User: The target is a galactosyltransferase-related protein from Vibrionaceae.

Target sequence: MTITLKQLEKLQEQIVAIPSDIYTINLFQDNQWTISEPSIKRFPSLFGPIKGLINKNNRNDAYDKSKITQPTLIDWAAGSFLLFTKNAFERLNGFNDKYFMYFEDVDICRRAKIKKMHLMYLPSIKATHIGAFNNRNILSKHFRWYLISYFRYHLKYN

Starting minibinder: MSLFPLLNKHIYVGPHKRSYKKLMKIFRQIAKVASEIKSSKVRLQFFQLVISNGGAVAADSDDDDLDEDEIEARARAMAAEVLAQN

Co-folded model of the target and the binder:
């Protein structure tokens, strides 16, 4: 991940001005900040994937970052930037290590929501995250691990 | 010395989802090393370097086996790298 000193100065100012338990920022796939990463999302529903196939008026789990210009409370954030207060991280007892590759970010953010903690998205703080997954043998592992984590998550929270 | 809450009051979690115990060890040593840096600009440069290393001292190998003294030594090496640039 690459973040400039100017963006870090702005982040420091905003976390003082905008108290929260957890923060995330605006991630891009490129250094010119022109290709947005869909890193902020709503909590998945059990039948969300099926609804997308049946109803062409699909509800995307990802937030539309182009419509969010001010600090906004969100459900969860994927990717490489979560900033916890020390107290929040201790109360959450870190990540659940039963999740592999998928849903550990969703799980910790869901637990935070249940404890009525806030996850604040800071749209004006920008960074570059180049996290493409380019292993051609990993695609079938990703699908199996996704399914395992999907059912583990929904069995726990539904 | 709370002019820099990013290193003193907040835990950055990057792409490497380490255990709670390991993340707390890393946080304590990064905060300790950062508290010894007098310049606020150099402290931000130190945190920038921490973020570029995925919120950790080193990427791979025996990450869960590192004791707190090894974490401190690596954090000090990163701080020394930043100080050498200034």
């Amino acid at each position: 991940m690459t973040i400039t000193l100017k963006q870090l100065e702005k982040l420091q100012e905003q976390i003082v001005a905008i108290p929260s338990d957890i923060y995330t920022i605006n991630l891009f796939q490129d250094n010119q900040w022109t290709i947005s990463e869909p890193s902020i999302k709503r909590f998945p529903s059990l039948f969300g994937p099926i609804k997308g196939l049946i109803n062409k008026n699909n509800r995307n789990d990802a937030y539309d970052k182009s419509k969010i210009t001010q600090p906004t409370l969100i459900d969860w954030a994927a990717g490489s930037f979560l900033l916890f207060t020390k107290n929040a991280f201790e109360r959450l007892n870190g990540f659940n290590d039963k999740y592999f590759m998928y849903f550990e970010d969703v799980d910790i953010c869901r637990r935070a929501k249940i404890k009525k903690m806030h996850l604040m998205y800071l749209p004006s703080i920008k960074a570059t995250h180049i996290g493409a997954f380019n292993n051609r043998n990993i695609l079938s592992k990703h699908f199996r691990w996704y399914l395992i984590s999907y059912f583990r998550y929904h069995l726990k929270y539904n | 010395m709370s002019l820099f809450p990013l290193l003193n009051k907040h835990i950055y979690v990057g792409p490497h989802k380490r255990s709670y115990k390991k993340l707390m060890k890393i946080f304590r040593q990064i905060a300790k090393v950062a508290s010894e840096i007098k310049s606020s600009k150099v402290r931000l440069q130190f945190f920038q370097l921490v973020i570029s290393n995925g919120g950790a001292v080193a990427a791979d190998s025996d990450d869960d086996d590192l004791d707190e003294d090894e974490i401190e030594a690596r954090a000090r090496a990163m701080a020394a790298e930043v100080l050498a640039q200034n």

Reply: All structures and binding outcomes here are computed predictions, and none has been measured.

User: The binder's strand residue His10 touches the target's Ile15, Tyr23, Leu83, Phe84 and Thr85. How does tyrosine in its place affect the favourability of binding?

Reply: It is predicted to stay about the same. Tyr10 keeps those contacts except Tyr23, so either ring seems to suit this largely hydrophobic patch. The starting design remains the parent sequence.

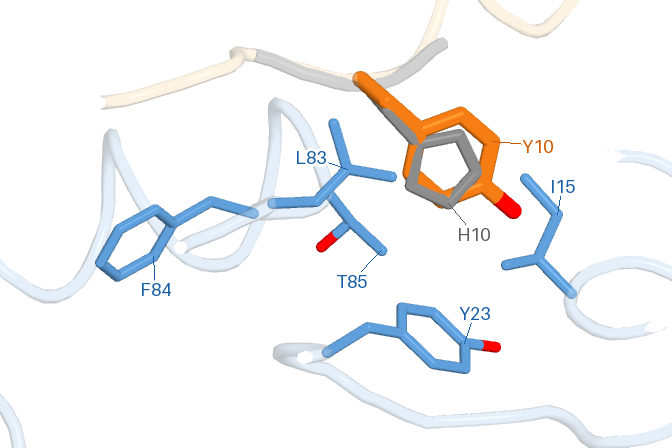
Tyrosine (orange) in place of His10 (gray), with target residues Ile15, Tyr23 and Leu83 to Thr85 (blue). Dashes in these pictures mark polar contacts in a single prediction; the text goes by what most predictions agree on, which may be fewer bonds.

User: Does binding improve with isoleucine in place of Leu3, glycine in place of Leu23 and alanine in place of Gln45? The originals respectively graze the target's Gln12, cover Phe89 and Phe95, and touch Leu5.

Reply: No, predicted binding worsens, so the parent stays. Ile3 still grazes Gln12, but Gly23 and Ala45 hardly reach the target. Lost packing and glycine's tendency to loosen helices may both contribute.

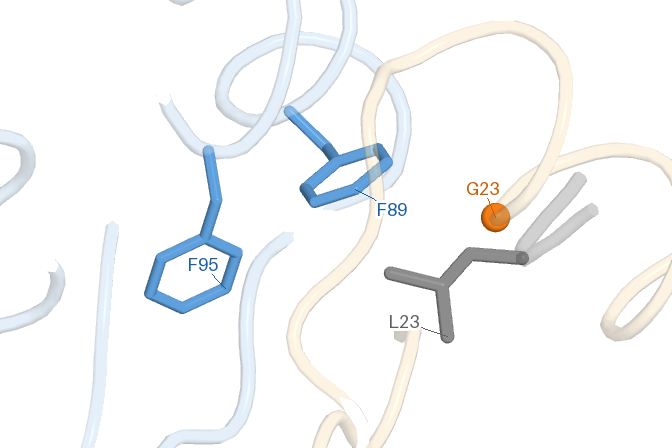
Glycine in place of Leu23, beside target Phe89 and Phe95.

User: In the binder's second helix, Leu44 contacts target Leu8 and Glu9, Gln45 contacts Leu5, and Gln48 touches both leucines and hydrogen-bonds to Ile3's backbone. Do phenylalanine, leucine and aspartate in their respective places compromise recognition?

Reply: Yes, severely in the prediction, which finds no reliable binding arrangement. Aspartate is shorter than glutamine and cannot donate its hydrogen bond, but any of the three could be responsible.

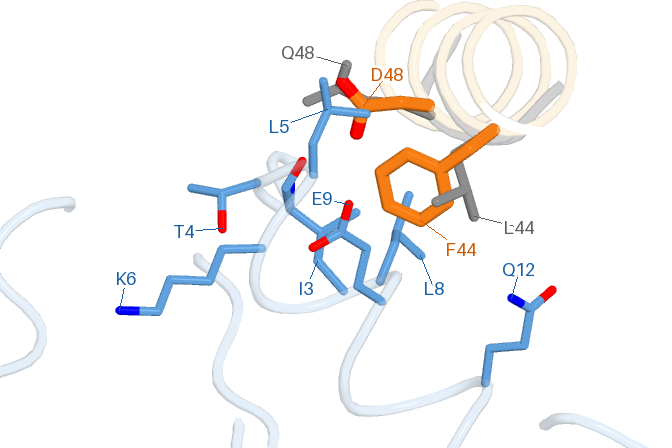
Aspartate in place of Gln48 and phenylalanine in place of Leu44, overlaid on the parent's pose near target Ile3, Leu5, Leu8 and Glu9.

User: Binder Val13 pairs its backbone with target Leu82 and touches Phe84 and Phe95. Will the target be bound less tightly with tyrosine there?

Reply: Yes, far less tightly by prediction, with no dependable placement of the binder. Losing the compact valine may disturb how the strand sits, though there are no contacts to confirm that.

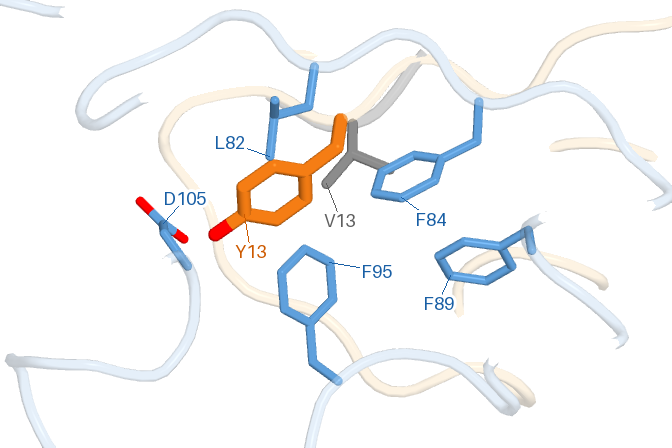
Tyrosine in place of Val13, near target Leu82, Phe84 and Phe95.

User: Binder Lys9 makes a backbone hydrogen bond with target Lys86. What consequence does phenylalanine in its place have?

Reply: Predicted binding becomes stronger, and this variant becomes the parent sequence. Phe9 occupies the patch His10 held, against target Ile15, Tyr23, Leu83, Phe84 and Thr85. The strand slides by one residue, so binder His10 now pairs with Phe84 and Tyr12 with Leu82. A nonpolar ring probably suits that patch well enough to favour the new alignment.

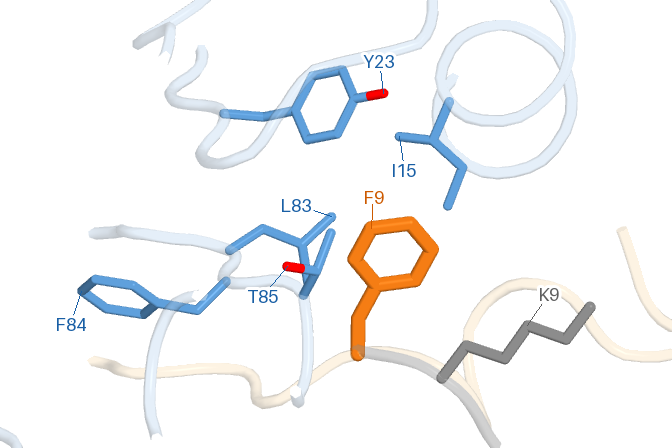
Phenylalanine in place of Lys9, with target Ile15, Tyr23 and Leu83 to Thr85.

User: How is favourability affected by alanine in place of Pro5, leucine in place of Tyr20 and methionine in place of Gln48? Pro5 touches target Gln12, Ile15 and Val16; Tyr20 touches Phe89, Asn93 and Gly94; Gln48 still bonds to Ile3.

Reply: It falls steeply in the prediction, and no convincing complex forms. A rigid loop residue, an aromatic ring and a hydrogen-bonding amide disappear together, so their effects cannot be separated.

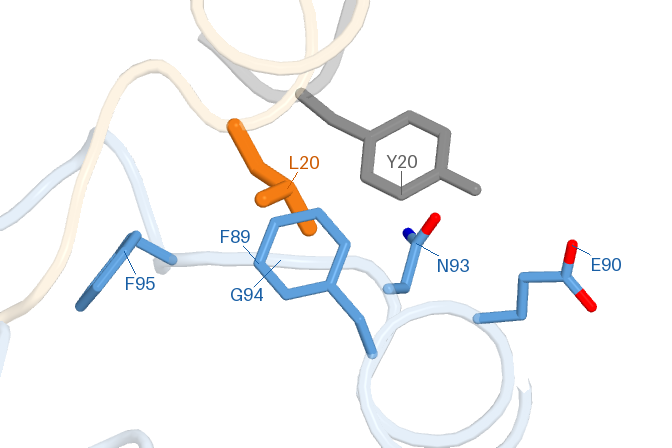
Leucine in place of Tyr20, overlaid on the parent's pose near target Phe89, Asn93 and Gly94.

User: Does binding improve with aspartate in place of Asn8, asparagine in place of His10 and valine in place of Gln45? Asn8 skims target Phe84 to Lys86, His10 rests on Lys86 and Phe89, and Gln45 on Leu5.

Reply: No, it is predicted to be much worse. Asp8 gains a backbone bond to Lys86 and Val45 keeps Leu5, but Asn10 no longer packs against Lys86. Losing the ring may matter, although these modest changes do not fully explain the drop.

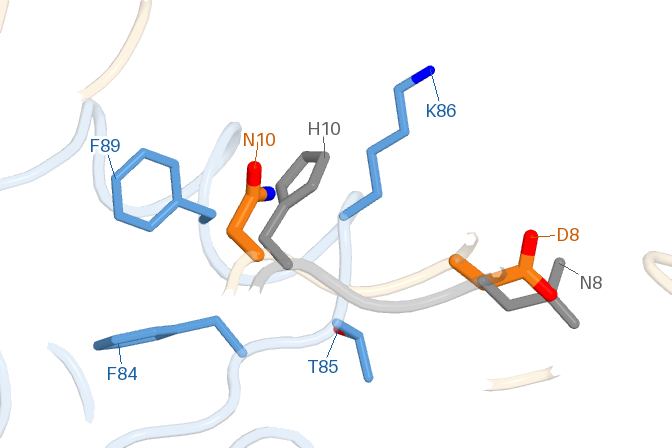
Asparagine in place of His10 and aspartate in place of Asn8, beside target Phe84 to Lys86 and Phe89.

User: Is recognition compromised by histidine in place of Tyr12, glutamate in place of Val13 and tryptophan in place of Phe27? Tyr12 lies against target Gly79, Leu82, Phe84 and Phe95, Val13 only brushes the surface around Phe81, and Phe27 touches Phe89.

Reply: Yes, the model has it badly compromised. The binder moves to a different pose, with His12 grazing target Met101, Glu13 touching Asn134 and Trp27 making no lasting contact. A more polar strand may suit the original hydrophobic site poorly.

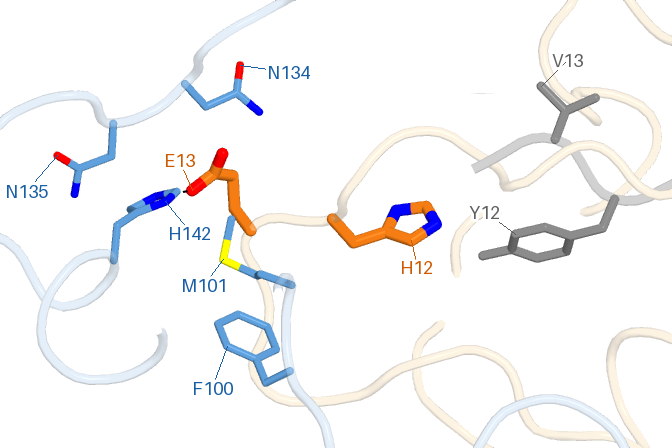
Histidine in place of Tyr12 and glutamate in place of Val13, with the parent overlaid on the new pose near target Met101 and Asn134.

User: Will binding be less tight with arginine in place of Tyr12, histidine in place of Tyr20 and glutamine in place of Met24? Tyr12 covers target Phe84 and Phe95, while the other two both touch Phe89.

Reply: Yes, it is expected to be far looser. Arg12 forms salt bridges with target Glu104 and Asp105 but gives up Phe84. His20 adds a bond to Gly94's backbone, and Gln24 scarcely reaches Phe89. The new polar contacts apparently cannot repay the lost hydrophobic packing.

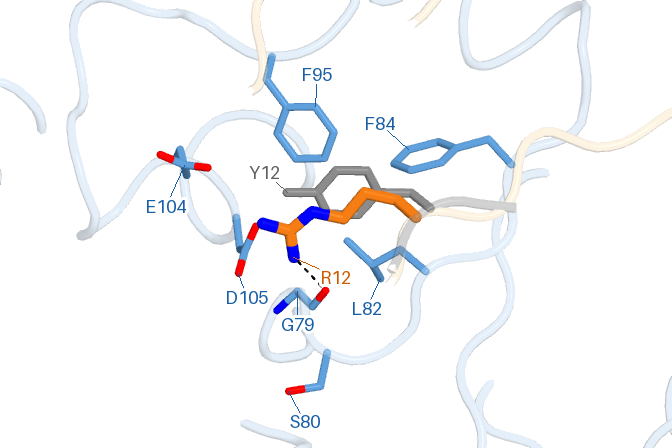
Arginine in place of Tyr12, near target Phe84, Phe95, Glu104 and Asp105.

User: What follows from isoleucine alone in place of Tyr20, the first-helix residue touching target Phe89, Asn93 and Gly94?

Reply: Predicted binding becomes much weaker, with no trustworthy pose. This isolates position 20 and suggests that hydrophobicity is not enough there. Tyrosine's broad ring probably spans a surface that isoleucine cannot.

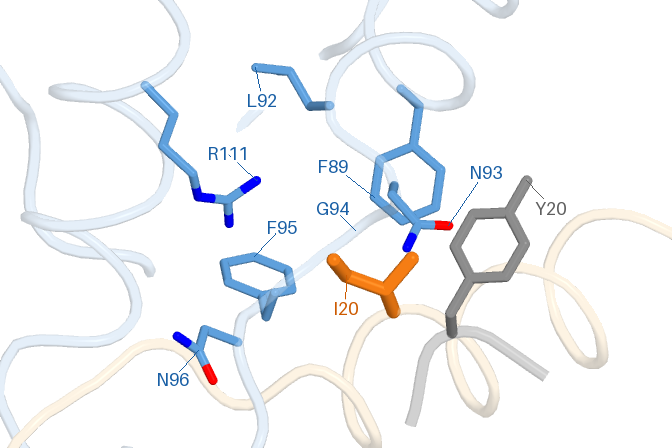
Isoleucine in place of Tyr20, overlaid on the parent's pose near target Phe89, Asn93 and Gly94.

User: How is favourability affected by tyrosine in place of His10, histidine in place of Leu23 and alanine in place of Ser52? His10 touches target Lys86 and Phe89, Leu23 touches Phe89 and Phe95, and Ser52 grazes Met1.

Reply: It is predicted to rise, and all three substitutions enter the parent sequence. Tyr10 keeps histidine's contacts and adds packing and a hydrogen bond with target Glu90. His23 retains only Phe89, and Ala52 still grazes Met1. Tyrosine was neutral before the strand slid, but it now faces a different site. It is a plausible contributor, though not isolated here.

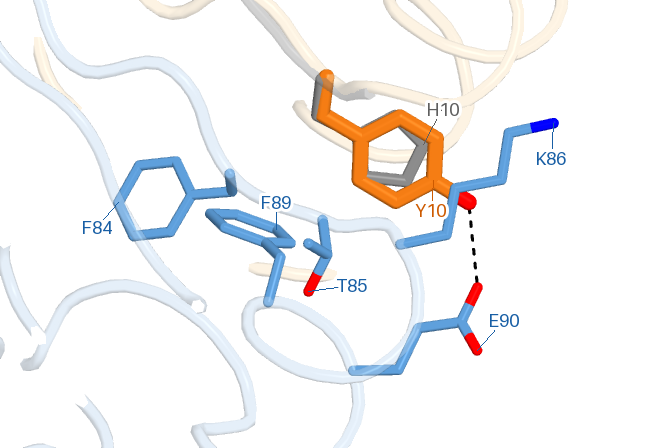
Tyrosine in place of His10, with target Phe84, Lys86, Phe89 and Glu90.

User: Binder Phe27 leans on target Phe89. Does tryptophan in its place improve binding?

Reply: No, it makes predicted binding much worse. Trp27 holds no stable contact, and binder Tyr10 loses target Glu90. The larger ring may fit poorly and disturb its neighbours.

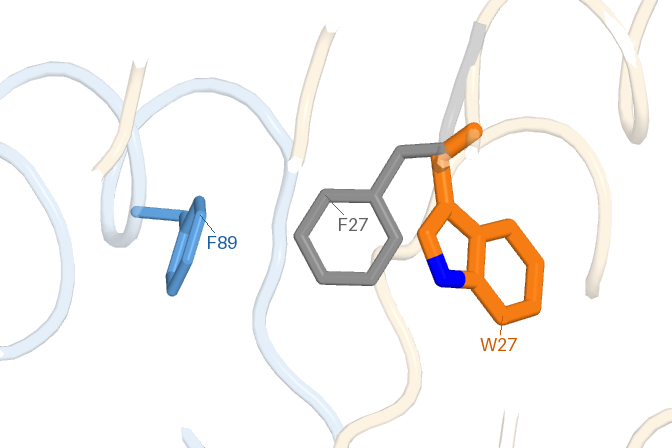
Tryptophan in place of Phe27, beside target Phe89.

User: Do leucine in place of Tyr12, tyrosine in place of Gly14 and leucine in place of Gln48 compromise recognition? Tyr12 covers target Phe84 and Phe95, Gly14 makes backbone bonds with Gly79 and Ser80, and Gln48 bonds to Ile3.

Reply: Yes, predicted recognition suffers greatly, and the binder has no credible placement. Glycine may permit a close approach that tyrosine blocks, but the lost ring and amide are also suspects.

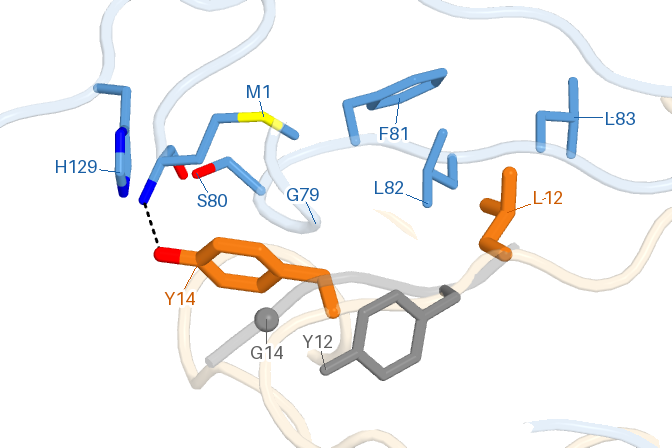
Leucine in place of Tyr12 and tyrosine in place of Gly14, near target Gly79 to Leu83.

User: Will the target be held less tightly with leucine in place of Met24, tryptophan in place of Phe47 and methionine in place of Gln48? Met24 touches target Phe89 and Glu90, Phe47 grazes Leu8, and Gln48 contacts Ile3 and Leu5.

Reply: Yes, much less tightly in the model. Leu24 loses steady contact, Trp47 still only grazes Leu8, and Met48 touches Thr4 and Leu5 without bonding to Ile3. Binder Tyr10 also loses Glu90, so several anchors seem to weaken together.

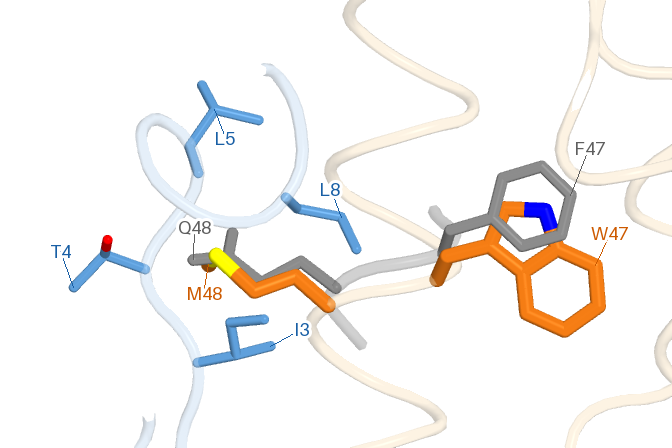
Methionine in place of Gln48 and tryptophan in place of Phe47, near target Ile3 to Leu5 and Leu8.

User: What is the consequence of asparagine in place of Pro5, glycine in place of Val13 and lysine in place of Gln45? The originals touch the target's helix around Ile15, its Met1 and its Leu5, respectively.

Reply: Computed binding becomes far weaker. Lys45 keeps Leu5, but Asn5 loses its hold, Gly13 only skims Gly79 and Ser80, and binder Tyr10 no longer pairs with Phe84. Added flexibility may loosen the loop and strand.

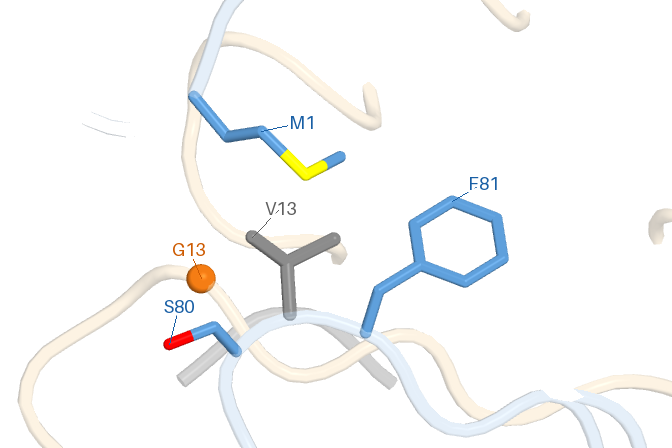
Glycine in place of Val13, near target Met1, Ser80 and Phe81.

User: Binder Tyr10 touches target Lys86 and Phe89 and hydrogen-bonds to Glu90. How does glutamate in its place affect favourability?

Reply: It is predicted to drop sharply. Glu10 gains a salt bridge with Lys86 but loses Glu90, which may repel it. Farther along the strand, binder Tyr12 and Gly14 lose contacts too. A neutral ring seems to suit this site better.

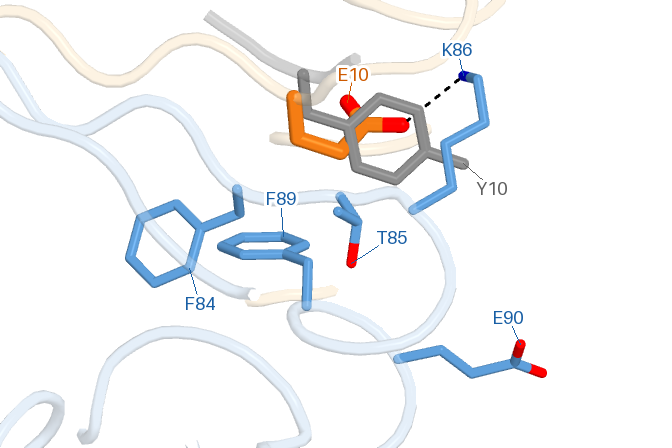
Glutamate in place of Tyr10, with target Lys86, Phe89 and Glu90.

User: Which design is best overall, and what does this target want?

Reply: The best carries Phe9, Tyr10, His23 and Ala52. It is predicted to bind far better than the start, with a confidently modelled interface.

Final sequence: MSLFPLLNFYIYVGPHKRSYKKHMKIFRQIAKVASEIKSSKVRLQFFQLVIANGGAVAADSDDDDLDEDEIEARARAMAAEVLAQN

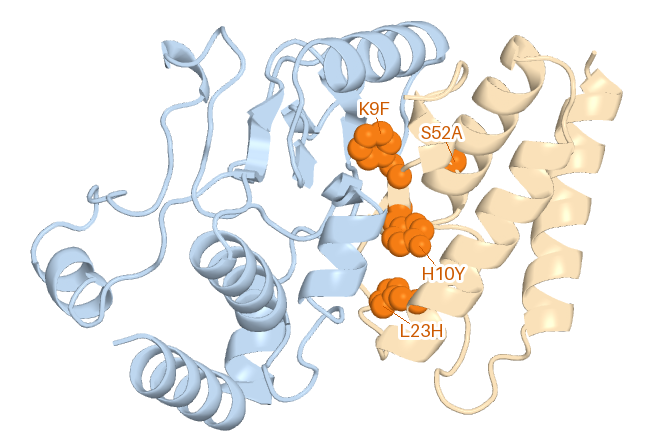
The final complex, with the target pale blue, the binder pale orange and side chains that differ from the start as orange spheres.

The predictions favour a binder strand paired with target Leu82 and Phe84, carrying three aromatics: Phe9 on the Ile15 and Tyr23 patch, Tyr10 reaching Glu90, and Tyr12 over Phe84 and Phe95. Around target Phe89, they favour keeping the binder's Tyr20 and Phe27. Binder Pro5, Val13, Gly14, Met24 and the Gln48 amide also look worth keeping, though that evidence comes mostly from combined substitutions. They disfavour isoleucine at position 20, tryptophan at 27, and trading the strand's aromatic rings for charged side chains, even when salt bridges form.